Client: The target is a winged helix-turn-helix domain-containing protein from an unclassified Nostoc.

Target sequence: MSWSLLQQNRKEKALLLESEQKRLQLVLLELIEQNAGRITVLQLAKKAEISTQLAKQYLDEKAKELNANFEVNEEGNVLYHFS

Starting nanobody, numbered sequentially along its chain: QVQLVETGGGLVQPGGSLRLSCTASGFTISGYDMTWYRQAPGKQRELVAVISGFGGITNYTDSVRGRFTISRDNTKNMVYLQMNSLKPEDTAVYYCNVLSSSSWGQGTQVTVSS

In silico complex, binder last:
């Protein structure tokens, strides 16, 4: 694969990731509004129709970005609290 | 086999510091939420600190917030708990674990006494 083709593939992948990131952000904002800022991995995975692993990674990164609380309940389930 | 080994406990005076280490083997901690729990004599095991699998987000129980710091080094497959301004109430056996695991190691004893 030539250097130019590798550059083109990276740009296409970045564009697809940007579109998916925008979609996930819209879903997350809707969930925040609907749940008073308290979001689970399962809620995002279900609503965005993505794997729980991808939802977990997305929520961890967004919680860092938005300074959300990372809470653990008695059953060991994680709750993200966005203000 | 999956194993988490806690070290670094000991006897320390009030106001002192200790750094606990947790060494994982049999799996890589990258991507897992990692925790420290503690259990004082006659009490239930309680969550002390958690660090997320991605992004390094942390949280703490109220009684240790501002004094304890959880951190991780995925390249060494280790988790740490820096404990500052120790109080007698921090005396307990400390356990490292993957969040939601029911499998516990031996822990490391921390005793804060004058």

Consultant: Every structure here, and every gain or loss in binding, is a computed estimate rather than a measurement.

Client: The nanobody's Gly53, in CDR2, grazes the target's Lys56 and Asp60. Can the Gly53 to Asp mutant out-bind the starting design?

Consultant: No, it is predicted to fall short, and has no reliable docked position. There may be little room for a side chain here, and this one also brings negative charge near Asp60.

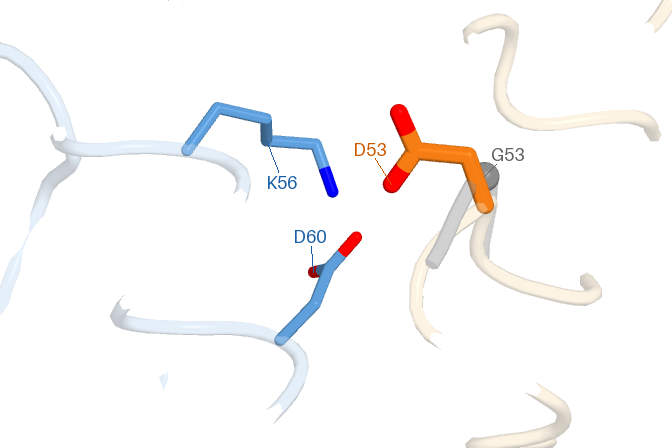
Gly53 to Asp, overlaid on the earlier pose near Lys56 and Asp60, with the old side chain gray, the new one orange and target residues blue. The close-ups each come from a single predicted structure, whose polar contacts are dashed; the text goes by what most predictions agree on, which may be fewer bonds.

Client: In CDR1, Asp33 forms a salt bridge with the target's Lys56, touches Phe70 and lies near the like-charged Asp60. Our Phe54 rests on Gln57 and Asp60, with a backbone hydrogen bond to the latter. How does Asp33 to Asn, with Phe54 to Trp, change binding?

Consultant: The pair erodes predicted binding and leaves the placement uncertain. Asparagine cannot form the salt bridge and tryptophan may be too bulky, but their effects cannot be separated.

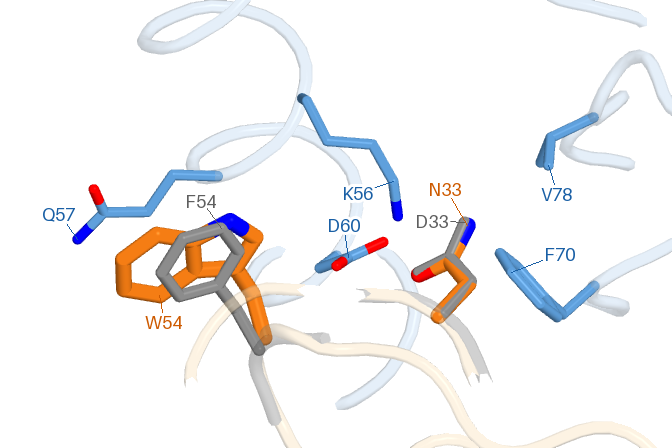
Asp33 to Asn and Phe54 to Trp, overlaid on the earlier pose by the target's Lys56, Gln57, Asp60 and Phe70.

Client: Ser52 in CDR2 sits against the target's Phe70. Does Ser52 to Phe improve complementarity?

Consultant: No, modelled binding worsens, with no convincing arrangement of the complex. Pairing two rings sounds attractive, but this spot probably accommodates only a small residue.

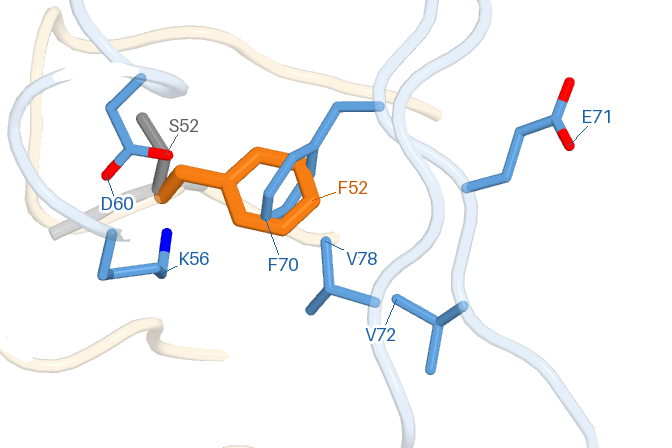
Ser52 to Phe, overlaid on the earlier pose near the target's Lys56, Asp60 and Phe70.

Client: In CDR3, Ser100 hydrogen-bonds to the backbone of the target's Gly76. Can Ser100 to Arg beat the starting design?

Consultant: No, it is expected to bind more weakly, and its docking is uncertain. A long, charged side chain may be poorly suited to a bond made so close to the target's backbone.

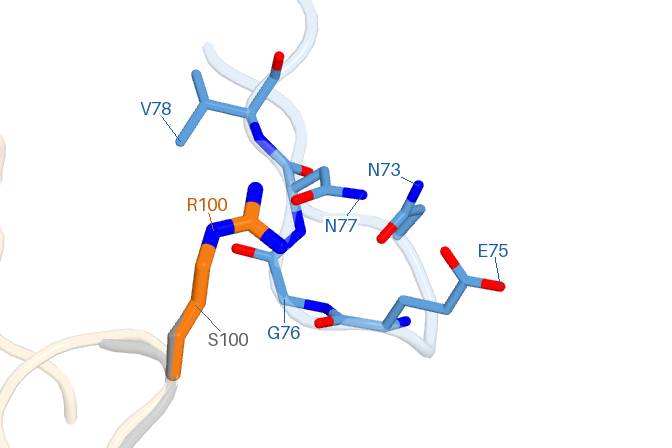
Ser100 to Arg, overlaid on the earlier pose near the target's Asn73, Glu75 and Gly76.

Client: Our Asp33 pairs with the target's Lys56, and our Leu99 leans on Val72. What do Asp33 to Glu and Leu99 to Ser do together?

Consultant: They lower predicted binding, and no dependable pose emerges. Glutamate keeps the charge but lengthens its reach, while serine gives up hydrophobic surface. Either could be responsible.

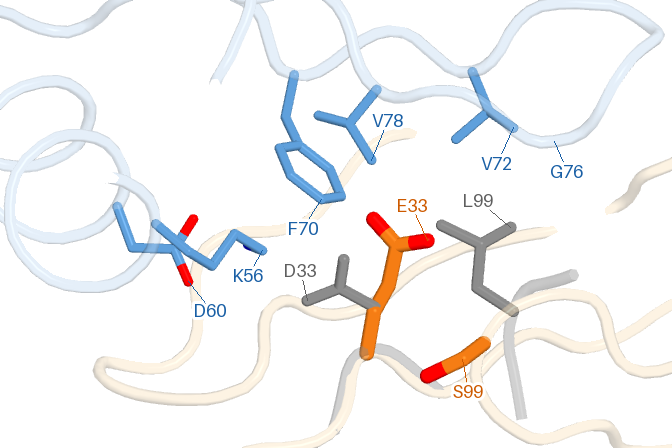
Asp33 to Glu and Leu99 to Ser, overlaid on the earlier pose by the target's Lys56 and Val72.

Client: Asn59 in CDR2 hydrogen-bonds to the backbone of the target's Phe70. Does Asn59 to Asp make a better match?

Consultant: No, computed binding declines, and the nanobody cannot be placed with confidence. Aspartate has a similar shape but cannot donate a hydrogen bond, and its charge may be unwelcome near the target's Glu71.

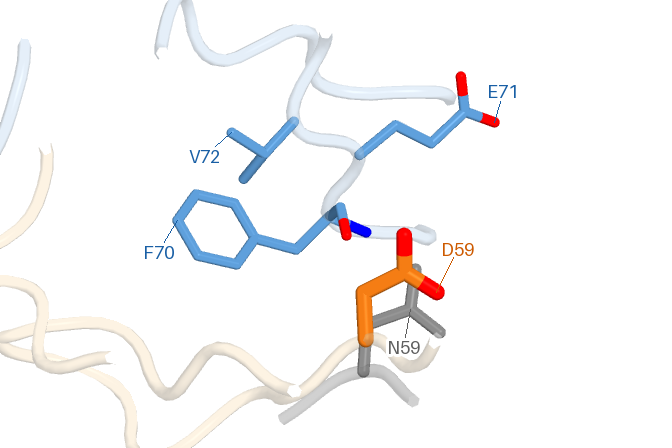
Asn59 to Asp beside the target's Phe70, Glu71 and Val72.

Client: Our Ile57 lies on the target's Asp60, Ala63, Lys64 and Phe70, while our Ser100 bonds to the Gly76 backbone. Can Ile57 to Leu with Ser100 to Asn out-bind the starting design?

Consultant: Yes, by a large predicted margin, and this mutant becomes the working design. Leu57 touches the same residues, while Asn100 keeps the hydrogen bond and also nestles against Gly76. Our Asp33 loses its contact with Phe70. Leucine's different branching may fit better between helix and strand, or asparagine's added contact may help, but neither earns the credit alone.

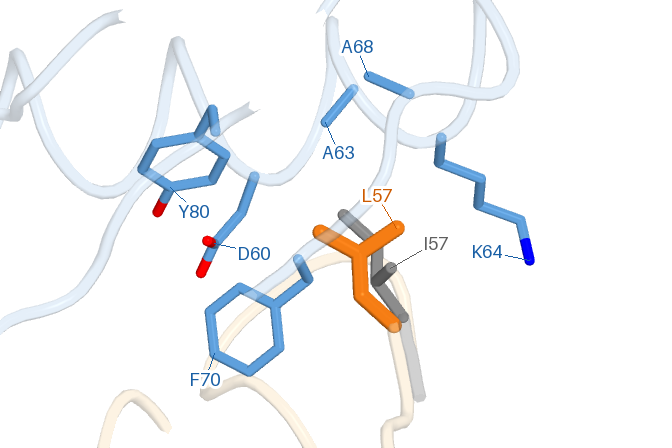
Ile57 to Leu among the target's Asp60, Ala63, Lys64 and Phe70.

Client: Our Ser52 still touches the target's Phe70. How does Ser52 to Asp affect binding?

Consultant: It sharply erodes predicted binding, leaving no trustworthy pose. The site again seems to want something small, and a carboxylate would sit badly between the target's Phe70 and acidic Asp60.

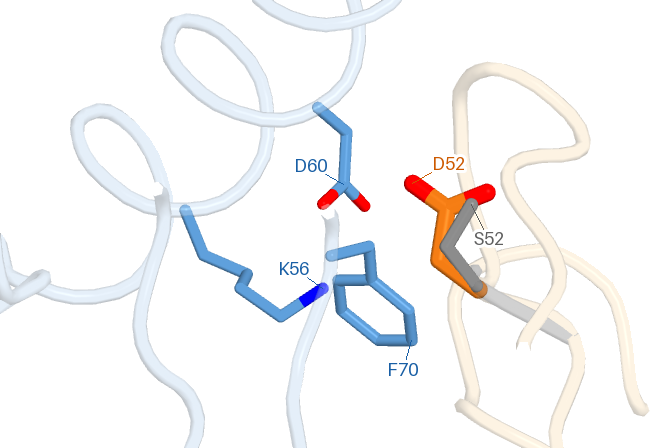
Ser52 to Asp, overlaid on the earlier pose near the target's Lys56, Asp60 and Phe70.

Client: Our Gly53 only brushes the target's Lys56 and Asp60. Does Gly53 to Phe improve the fit?

Consultant: No, modelled binding is much worse, and the docking is unresolved. With acidic and aromatic replacements both losing, the loop probably needs glycine's small size or backbone flexibility.

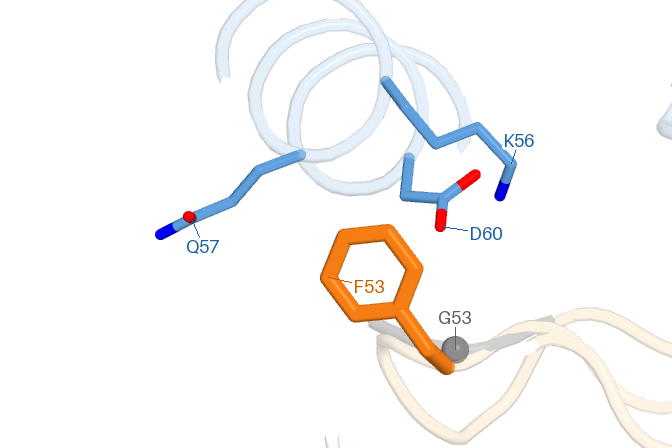
Gly53 to Phe near the target's Lys56, Gln57 and Asp60.

Client: Our Phe54 covers Gln57 and Asp60 on the target's helix. Can the Phe54 to Lys mutant out-bind the working design?

Consultant: No, it is predicted to fall far short, with no clear placement. Although the target's Asp60 and Glu61 offer opposite charges, a flexible lysine probably cannot replace the ring's flat packing surface.

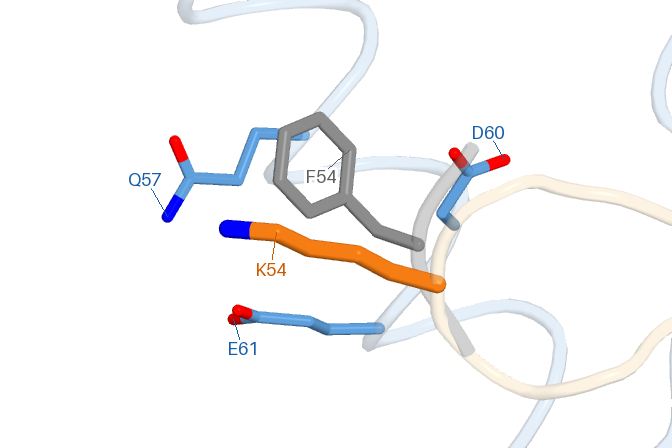
Phe54 to Lys near the target's Gln57, Asp60 and Glu61.

Client: Our Leu57 contacts the target's Asp60, Ala63, Lys64 and Phe70. What does Leu57 to Val do to binding?

Consultant: It weakens predicted binding greatly. Valine still touches Ala63, Lys64 and Phe70 but no longer reaches Asp60. Being one carbon smaller, it probably leaves the space underfilled.

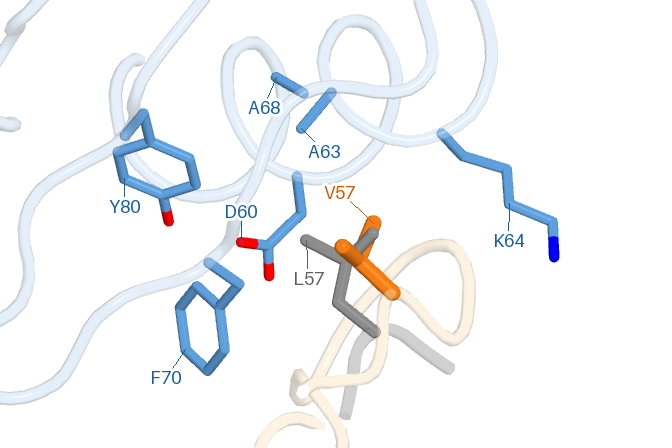
Leu57 to Val among the target's Asp60, Ala63, Lys64 and Phe70.

Client: Our Leu57 spans the target's helix and Phe70, and our Asn59 bonds to the Phe70 backbone. Does Leu57 to Phe with Asn59 to Tyr improve complementarity?

Consultant: No, computed binding drops steeply, and no credible pose appears. Either new ring might crowd the interface, and this mutant alone cannot say which.

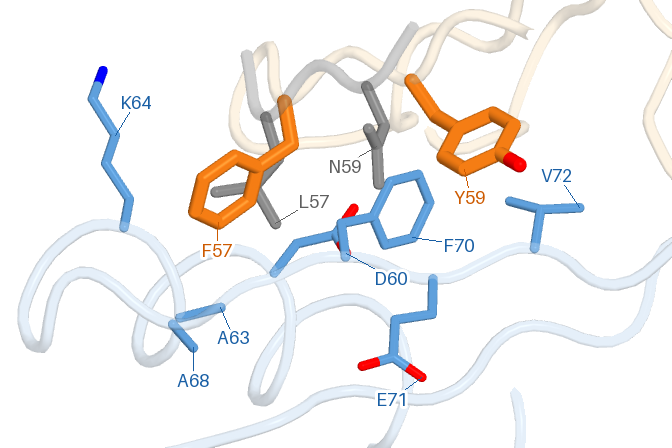
Leu57 to Phe and Asn59 to Tyr by the target's Asp60, Lys64, Phe70 and Val72.

Client: Can Asn59 to Tyr alone, replacing that bond to the target's Phe70 backbone, beat the working design?

Consultant: Yes, it is predicted to bind better, so Tyr59 joins Leu57 and Asn100 in the working design. It lies along the target's Phe70, Glu71 and Val72 and hydrogen-bonds to the Val72 backbone, while our Leu57 gains contact with Tyr80. Tyrosine probably suits this strand because it adds broad packing and can still donate a hydrogen bond. That points to Phe57 as the trouble in the previous pair.

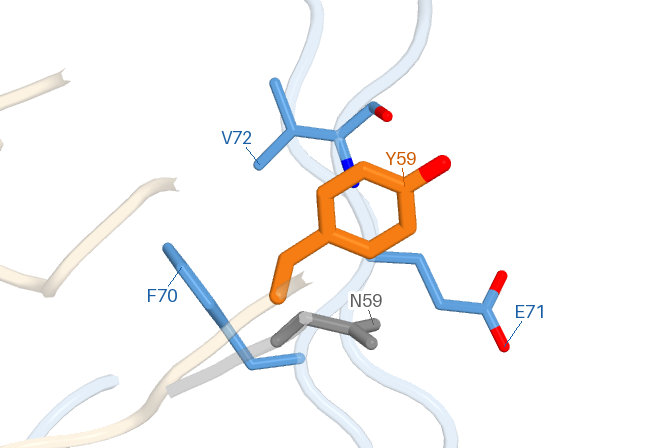
Asn59 to Tyr beside the target's Phe70, Glu71 and Val72.

Client: Our Ser52 meets the target's Phe70, and our Gly55 skims Asp60 and Lys64. How does Ser52 to Arg with Gly55 to Ile change binding?

Consultant: Expected binding falls heavily, and the complex has no reliable geometry. Both substitutions add bulk close to the target. Arginine fits the pattern of larger residues losing at 52, but isoleucine's share is unknown.

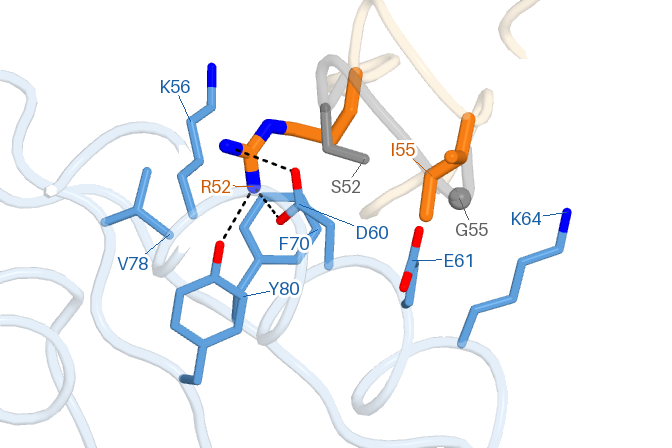
Ser52 to Arg and Gly55 to Ile near the target's Lys56, Asp60, Lys64 and Phe70.

Client: Our Gly53 makes only glancing contact with the target's Lys56 and Asp60. Does Gly53 to His give a closer match?

Consultant: No, predicted binding worsens greatly. Histidine makes the same marginal contacts, while our Phe54 trades Gln57 for Glu61 and loses its backbone bond to Asp60. Our Leu57 also leaves Tyr80. A side chain at 53 seems to displace its neighbours while adding little itself.

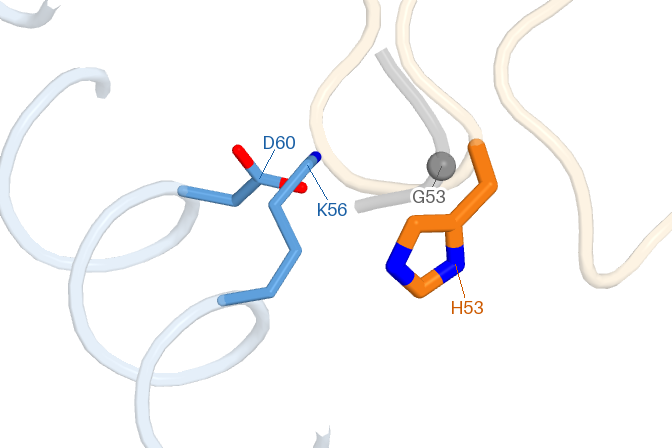
Gly53 to His near the target's Lys56 and Asp60.

Client: Our Gly55 hardly reaches the target's Asp60 and Lys64. Can Gly55 to Ala out-bind the working design?

Consultant: Yes, modelled binding improves, and Ala55 is carried forward. It rests against both residues and makes a backbone hydrogen bond to Asp60. Our Ser52 now bonds to Asp60 too, Phe54 gains contact with Lys56, and Asp33 no longer sits close to Asp60's like charge, though Leu57 loses Ala63. The methyl group may fill a small gap and steady the loop against the helix.

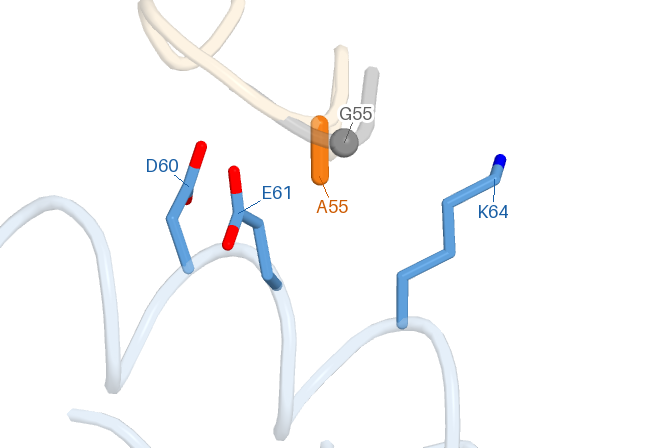
Gly55 to Ala near the target's Asp60, Glu61 and Lys64.

Client: Our Leu57 now touches the target's Asp60, Lys64, Phe70 and Tyr80. What is the effect of Leu57 to Phe alone?

Consultant: It erodes predicted binding severely. The ring keeps those contacts and adds Ala63, but our Leu99 comes away from Val72. The contacts alone hardly explain so large a loss, though an oversized residue may shift the whole nanobody.

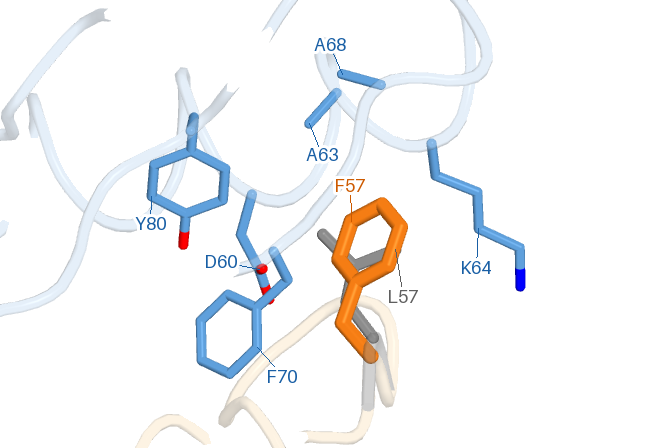
Leu57 to Phe among the target's Asp60, Ala63, Lys64, Phe70 and Tyr80.

Client: Our Phe54 lies across the target's Lys56, Gln57 and Asp60, with its backbone bonded to Asp60. Does Phe54 to Arg improve complementarity?

Consultant: No, computed binding is far worse. Arginine merely grazes Glu61, and our residues 52, 54 and 55 all lose their hydrogen bonds to Asp60. Our Leu57 swaps Tyr80 for Ala63, and Asp33 is again near Asp60. As with lysine, charge seems no substitute for a ring that holds the loop in place.

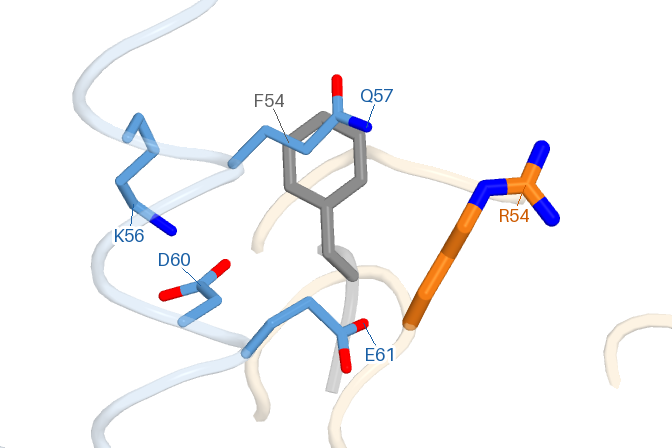
Phe54 to Arg near the target's Lys56, Gln57, Asp60 and Glu61.

Client: Which design comes out best overall?

Consultant: The one carrying Gly55 to Ala, Ile57 to Leu, Asn59 to Tyr and Ser100 to Asn. It is predicted to bind far better than the start, with a confidently modelled interface.

Final sequence: QVQLVETGGGLVQPGGSLRLSCTASGFTISGYDMTWYRQAPGKQRELVAVISGFAGLTYYTDSVRGRFTISRDNTKNMVYLQMNSLKPEDTAVYYCNVLNSSSWGQGTQVTVSS

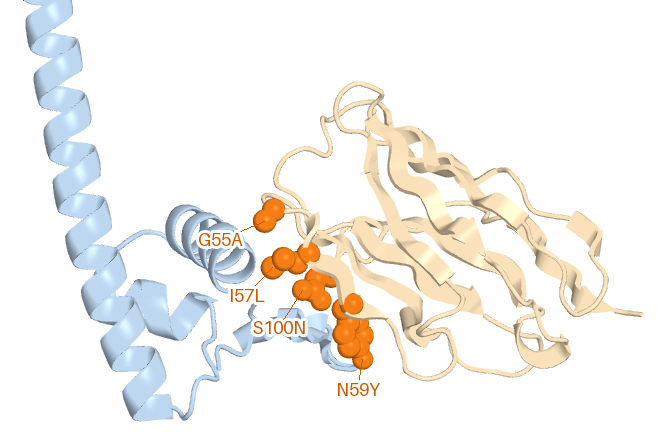
The final complex, with the target pale blue, the nanobody pale orange and side chains that differ from the start as orange spheres.

Client: So what does this target want from a binder?

Consultant: The predictions favor a closely fitted CDR2 bridging the target's helix and neighbouring strand. At the helix, they favor a small polar Ser52, glycine at 53, a flat Phe54 and a compact Ala55. That arrangement surrounds the target's Asp60 with hydrogen bonds, while our Asp33 pairs with Lys56.

Between helix and strand, our position 57 does best with a mid-sized hydrophobic leucine. Along the strand, Tyr59 supplies both packing and a hydrogen bond to the target's backbone. Our Val50, Leu99 and framework Leu47 gather around the target's Val72, and a short, neutral Asn100 bonds to Gly76. The evidence for Asp33, Leu99 and Asn100 comes from paired substitutions, and Val50 and Leu47 are untested.

The predictions argue against bulk or charge at 52, side chains at 53, positive residues replacing Phe54, valine or phenylalanine at 57, aspartate at 59 and arginine at 100.